The surface covered by this binder was a long, mostly helical stretch of an ABC transporter ATP-binding protein from Gammaproteobacteria. The binder, 90 residues long, lay against it with its second and third helices.

Here is the target: MKNDRTSKPKSVKLSYKEQRELEQLPQLLEELETKITALQAEIADPAFFQQAHDITDAKLKALADTEAELETAFLRWEELEEKKNLTDGKA

And here is the starting binder: KKKKKKKKKDKAKEILKLFREAAKSFYSEFIEFIRNGDGKSGIKLFSDVFKPFMREVLEDGDSEEIREFYKLYRSARKEFFELIKEAAKQ

Here is the predicted structure of the unmutated complex.
């Protein structure tokens, strides 16, 4: 005996992983922005550039890495919202 | 009828407008903090102004509005950070 179930016509949806990503992005973006703020505040200290070159380079690299993470997260959010909007807004 | 989407889009446009106005309004305060050697306070003020708008855009904005908000954020933060770095080298 076999149940005849037609899948819903709406086959394009965010996957479970994508839905979880979308739900986590607000907190990630706030955490990254807070981290960038803290890094920039350290660099804003007038004595920052008087430190050893390896210390200043490490901090500047950490800032750049965190800024890249923030950009990636914003781009991912934009992508997921666009995908979600296509599946919801077609009706 | 689907009128919720329309109201959210109008709200997100208003949030972007308010952020632009806030950035202009706070620009002289940011510069004053930098000129007084208090770039830390300027960075903190920027973050305190930015976070509420980010949350509203991320909550209510579509992909286009999120992208526009990020472009505004990145441009404004880069400009202020460059000024802060120059002041810190004095």
């Amino acid at each position: 005996m076999k149940n005849d179930r037609t899948s819903k016509p709406k086959s394009v949806k965010l996957s479970y992983k994508e839905q979880r990503e979308l739900e986590q992005l607000p907190q990630l973006l706030e955490e990254l922005e807070t981290k960038i703020t803290a890094l920039q505040a350290e660099i804003a200290d007038p004595a920052f550039f008087q430190q050893a070159h390896d210390i200043t380079d490490a901090k500047l690299k950490a800032l750049a890495d965190t800024e890249a993470e923030l950009e990636t997260a914003f781009l991912r959010w934009e992508e997921l919202e666009e995908k979600k909007n296509l599946t919801d807004g077609k009706a | 009828k689907k009128k919720k989407k329309k109201k959210k889009k109008d709200k997100a446009k208003e949030i972007l407008k308010l952020f632009r106005e806030a950035a202009k309004s706070f620009y002289s305060e940011f510069i004053e903090f930098i000129r007084n050697g208090d770039g830390k306070s300027g960075i903190k003020l920027f973050s305190d102004v930015f976070k509420p708008f980010m949350r509203e855009v991320l909550e209510d904005g579509d992909s286009e509005e999120i992208r526009e908000f990020y472009k505004l954020y990145r441009s404004a933060r880069k400009e202020f950070f460059e000024l802060i770095k120059e002041a810190a080298k004095q």

Every structure you will meet was computed, and every verdict on binding was a prediction from a modelled interface, with nothing measured. Each variant was made by editing the binder that was the running best at the time.

We begin with K5G, Y73D and K89E together. K5, in helix 1, had no steady contact. In helix 3, Y73 rested on the target's E33 and L70, and K89 on its F49. Think of this trio as a predicted downgrade to binding. No reliable pose emerged. An aspartate near the target's E33 may have been repelled, but the three edits could not be separated.

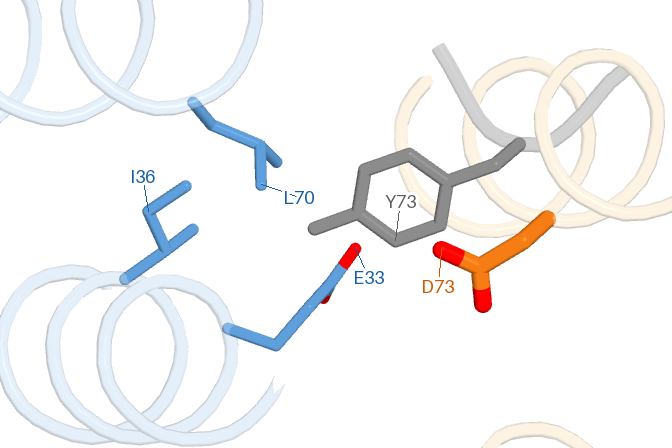
Y73D beside the target's E33, I36 and L70, with the old side chain gray, the new one orange and target residues blue. Here and below, any dashes link polar atoms that lie close in one sampled model; some don't hold up in repeat predictions, and the text doesn't count them.

Next came I66L, in helix 3, where isoleucine touched the target's F74, W77 and E81. With this edit, the binder was predicted to bind less tightly. Leucine kept both aromatic partners but lost E81, and the neighbouring binder residue R67 lost its salt bridge to E78. Moving the side chain's branch point perhaps disturbed the local fit.

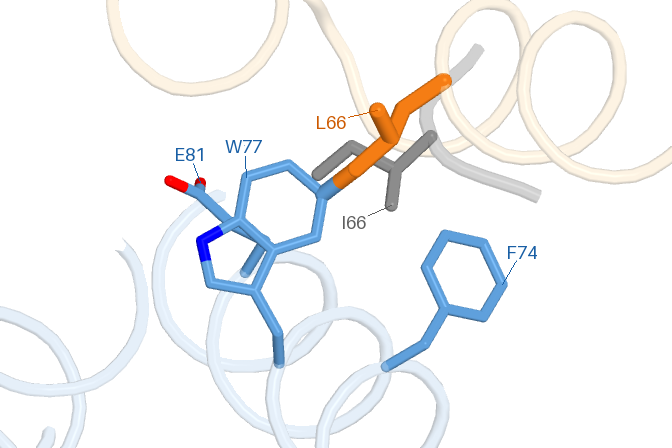
I66L with the target's F74, W77 and E81.

Over in helix 2, I43S replaced an isoleucine lying against the target's T37 and Q40. Here the consequence was that predicted binding worsened. The complex could not be modelled with confidence. Serine, small and polar, probably offered too little surface to cover that patch.

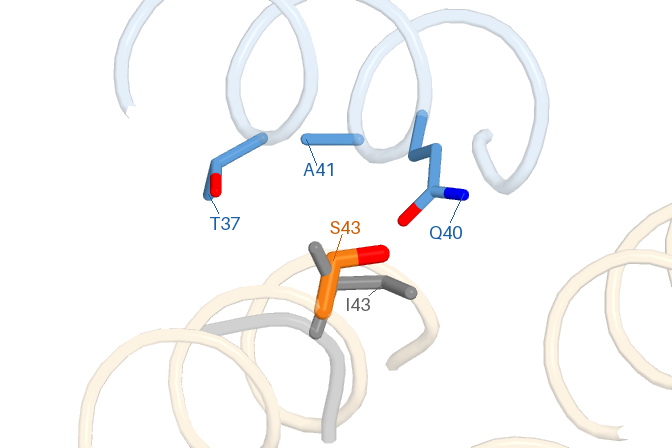
I43S with the target's T37, Q40 and A41.

R74Y changed a helix 3 arginine that formed a salt bridge with the target's E71. The model suggested that this left affinity lower than before. There was no dependable pose to inspect, though a neutral ring would be a poor substitute in a charge pair.

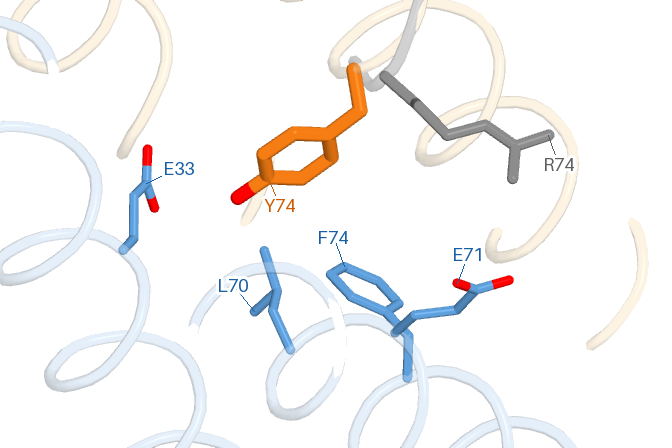
R74Y with the target's E33, L70, E71 and F74.

I43V returned to the isoleucine on the target's T37 and Q40. Carrying valine, the binder was predicted to bind better than the starting design, and it became the running best. Valine held both contacts and added A41, although binder I66 slipped off the target's F74. Set beside serine, this suggested that the site preferred a compact side chain that was still hydrophobic.

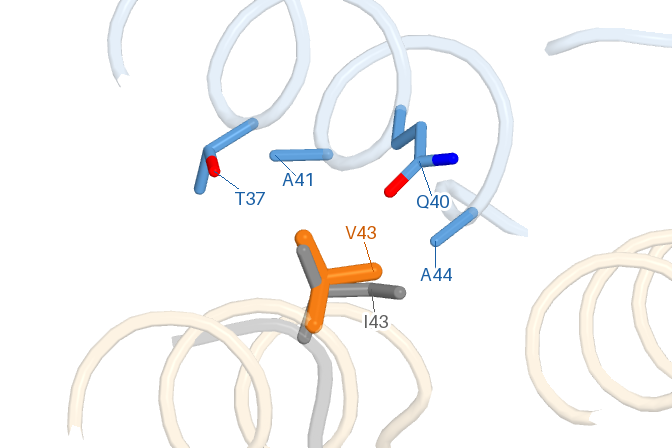
I43V with the target's T37, Q40, A41 and A44.

Then came F33R, S47G and S63R. F33, in helix 1, had no regular partner on the target. S47, in helix 2, hydrogen-bonded to the target's E33 and touched T37, while S63, in helix 3, lay against E78, E81 and E82. Think of this set as a large downgrade in predicted binding. No convincing pose was found. Glycine may have loosened its helix, or losing phenylalanine may have unsettled the binder's fold, but no edit could be singled out.

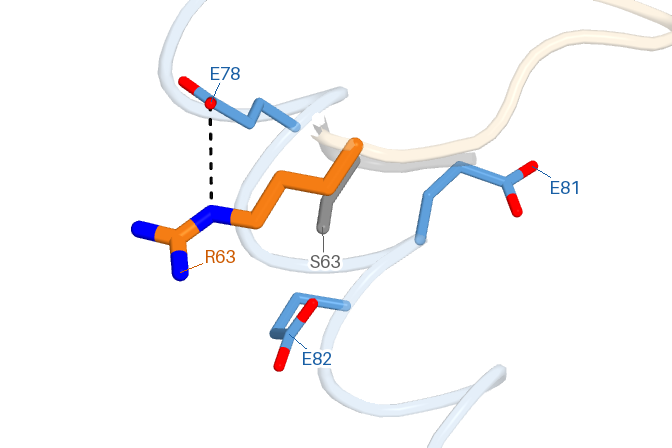
S63R with the target's E78, E81 and E82.

Another variant combined R55E, F69L and R74Y. R55, in helix 2, paired with the target's E30. In helix 3, F69 touched the target's F74, and R74 paired with E71. With these edits, the modelled binder appeared to bind far less tightly, and its placement was uncertain. Removing two salt bridges and setting an acid opposite E30 was a plausible cause, though only R74Y had been tried alone.

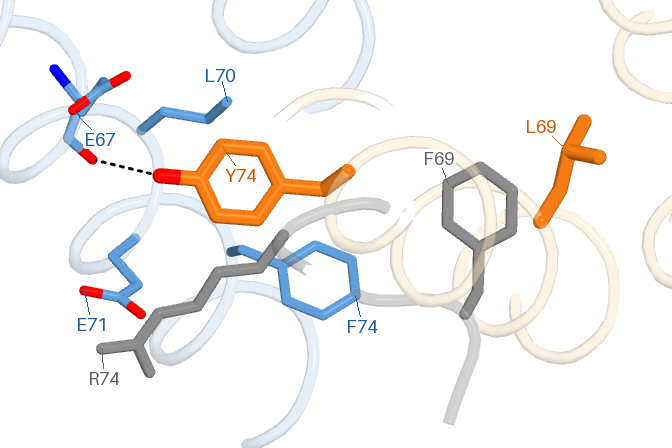
R74Y and F69L with the target's E67, L70, E71 and F74.

Now take S63R, I66A and F81M, all in helix 3. S63 touched the target's E78, E81 and E82, I66 its W77, E78 and E81, and F81 its Q40, I43 and L63. For this combination, predicted binding improved, and all three edits were carried forward. R63 formed a salt bridge to E82, A66 sat against the target's F74 and W77, and M81 kept the phenylalanine's partners. The new charge pair may have helped, but the gain belonged to the group. Notice that S63R had also appeared in a losing trio, so a group's result said little about any one member.

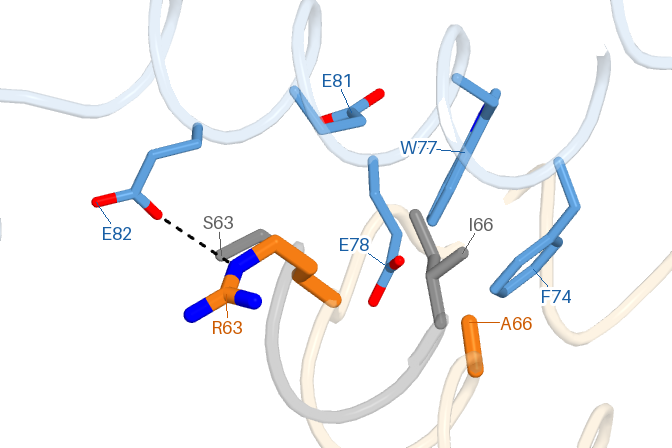
S63R and I66A with the target's F74, W77, E78, E81 and E82.

R63Q then altered that arginine alone, which touched the target's E78 and bridged to E82. The model suggested that affinity fell far below that of the running best. Glutamine made hydrogen bonds to the target's N85 and the backbone of E81, but the salt bridge was gone, and farther along, binder R77 lost its bonds to E33 and Q40. Among these glutamates, neutral hydrogen bonds apparently could not replace a positive charge.

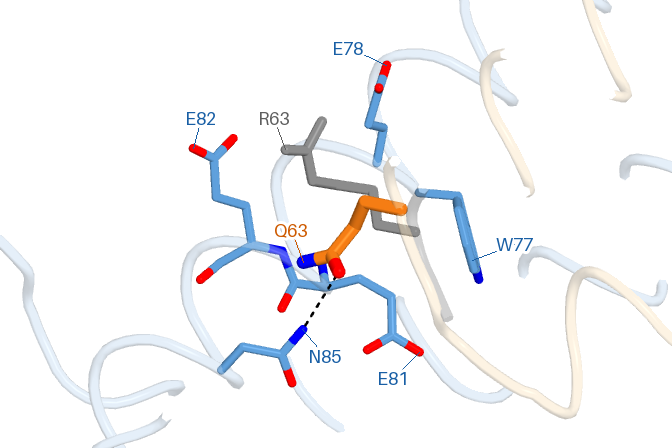
R63Q with the target's W77, E78, E81, E82 and N85.

R55H took up the helix 2 arginine paired with the target's E30. Carrying histidine, the binder was expected to bind far worse than the running best. The new residue made no lasting contact, and binder M54 came away from the target's L29. Histidine, shorter and mostly uncharged, probably could neither reach nor attract the glutamate.

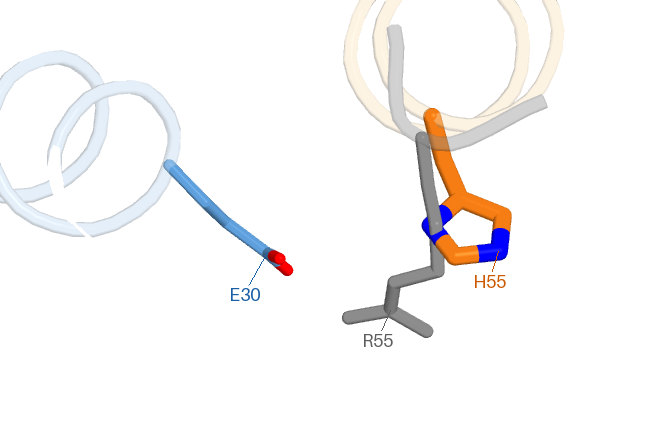
R55H with the target's E30.

R77A concerned a busy helix 3 residue, which formed a salt bridge with the target's E33, hydrogen-bonded to T37 and Q40, and leaned on I36 and Q40. Think of this edit as a major predicted downgrade. Alanine held none of those contacts, and binder M54 and Y73 lost some of their own. The arginine seemed to have anchored the middle of the interface.

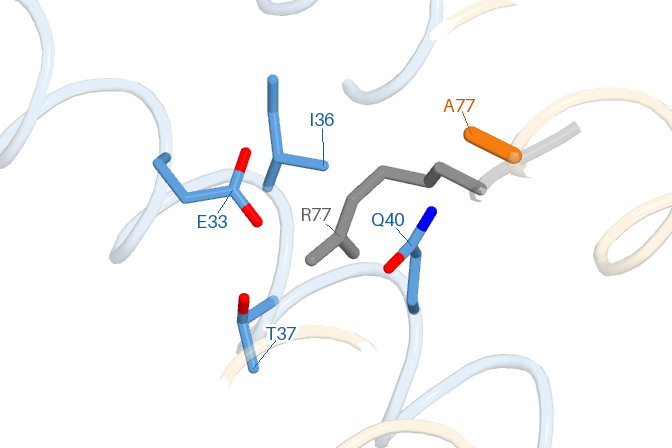
R77A with the target's E33, I36, T37 and Q40.

R67K swapped one basic residue for another in helix 3, where arginine lay against the target's E78 and formed a salt bridge with it. With lysine, the binder was predicted to bind much less tightly. Yet both interactions survived, and binder L58 even gained a contact with the target's F74. The contacts did not explain this result.

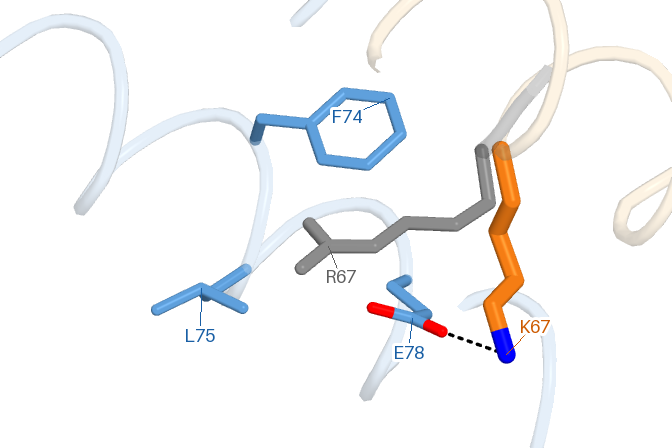
R67K with the target's F74, L75 and E78.

Y73R revisited the tyrosine resting on the target's E33 and L70. The computed consequence was that binding improved, making this the running best. Arginine kept L70 and formed salt bridges to both E33 and E67, although binder S47 gave up its hydrogen bond to E33. The likely advantage was a long side chain that could lie along a leucine while placing its charge between two acids.

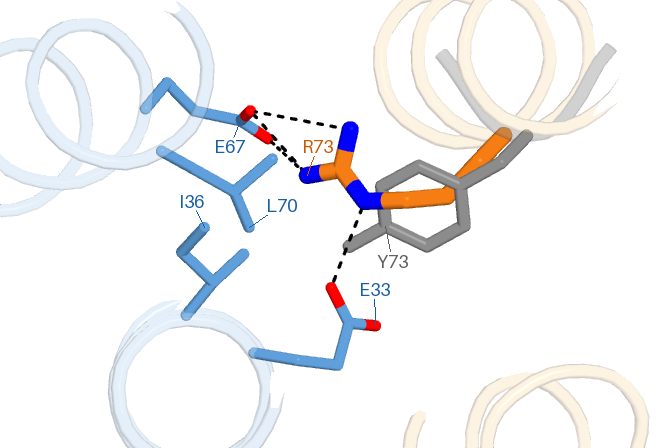
Y73R with the target's E33, I36, E67 and L70.

F50V shortened a helix 2 residue that touched the target's E33. The model suggested that this left affinity higher than before, and the edit was kept. Valine touched the same glutamate and nothing else on the target changed partners, so the contacts offered no explanation. Less bulk beside E33 may simply have fitted more easily.

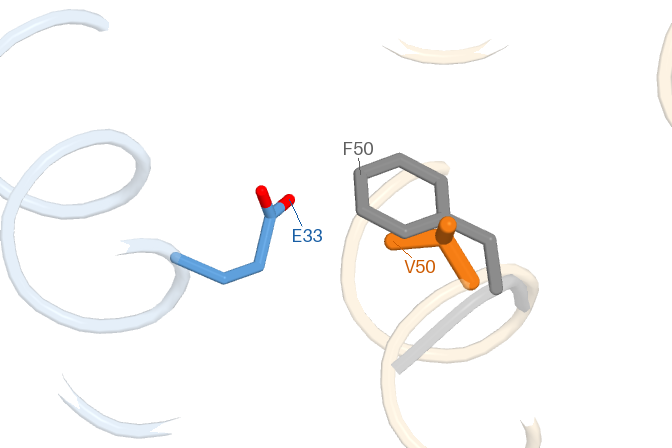
F50V with the target's E33.

K40I, R63E and R73E came together. K40, in helix 2, touched the target's A41. R63 bridged to E82 and lay against W77, E78 and E81, while R73 bridged to E33 and E67 and touched L70. Carrying these edits, the binder was predicted to bind worse than the running best. I40 added the target's A44 and D45, and E63 hydrogen-bonded to N85, but all three salt bridges vanished and E73 sat close to the like charge of the target's E33. The charge reversals probably outweighed the added packing, though none of these edits was isolated.

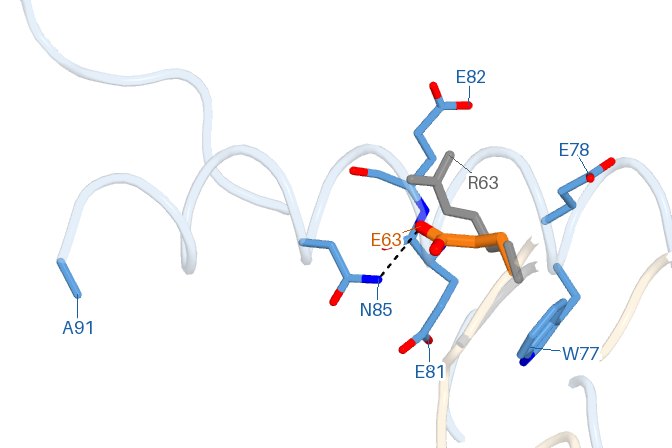
R63E with the target's W77, E78, E81, E82, N85 and A91.

R77L put leucine in place of the arginine that bridged to the target's E33, touched I36 and hydrogen-bonded to T37 and Q40. Think of it as a steep downgrade in predicted binding. Leucine touched only the target's E67, and binder S47 lost its hydrogen bond to T37. Together with alanine, this suggested that the position needed arginine's reach and polar tip, which hydrophobic bulk could not supply.

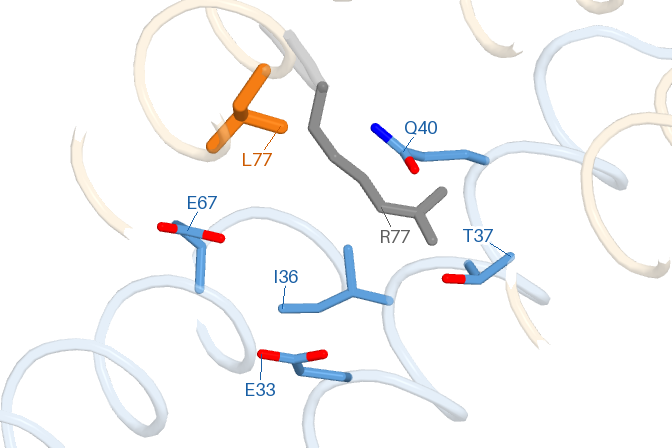
R77L with the target's E33, I36, T37, Q40 and E67.

The best design overall was therefore the one reached with F50V, carrying I43V, F50V, S63R, I66A, Y73R and F81M. Its predicted binding was far better than the start's, and its interface was modelled with confidence.

Here is its sequence: KKKKKKKKKDKAKEILKLFREAAKSFYSEFIEFIRNGDGKSGVKLFSDVVKPFMREVLEDGDREEAREFYKLRRSARKEFMELIKEAAKQ

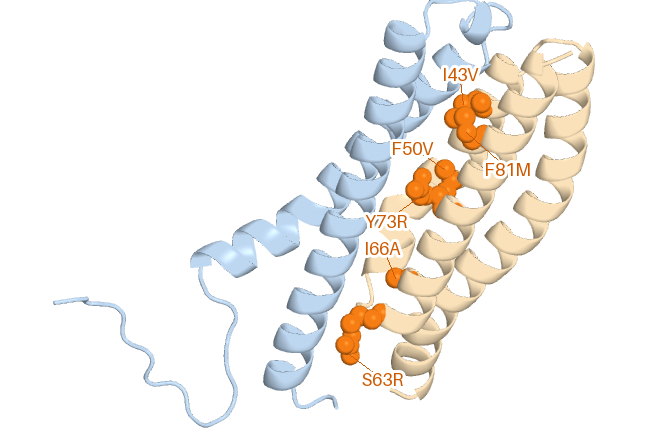
The whole final complex, with the target pale blue, the binder pale orange and the side chains that differ from the start as orange spheres.

So what did this target want? Above all, the predictions favored binder arginines facing its glutamates: R55 at E30, R63 at E82, R67 at E78, R73 at E33 and E67, R74 at E71, and R77 at E33, with further bonds to T37 and Q40. Each was supported by a variant changing that position alone.

Between the charges, they favored compact hydrophobic side chains, with valine at binder position 43 against the target's T37, Q40 and A41, and at 50 against E33. Binder L58, A66 and Y70 covered the aromatic patch formed by the target's F74 and W77, and M81 met its I43 and L63, though none of these four was shown to help by itself.

The predictions disfavored serine at binder position 43, leucine at 66, neutral replacements for the arginines, and even lysine at 67. Acids facing the target's glutamates appeared only in losing combinations, so they too looked best avoided.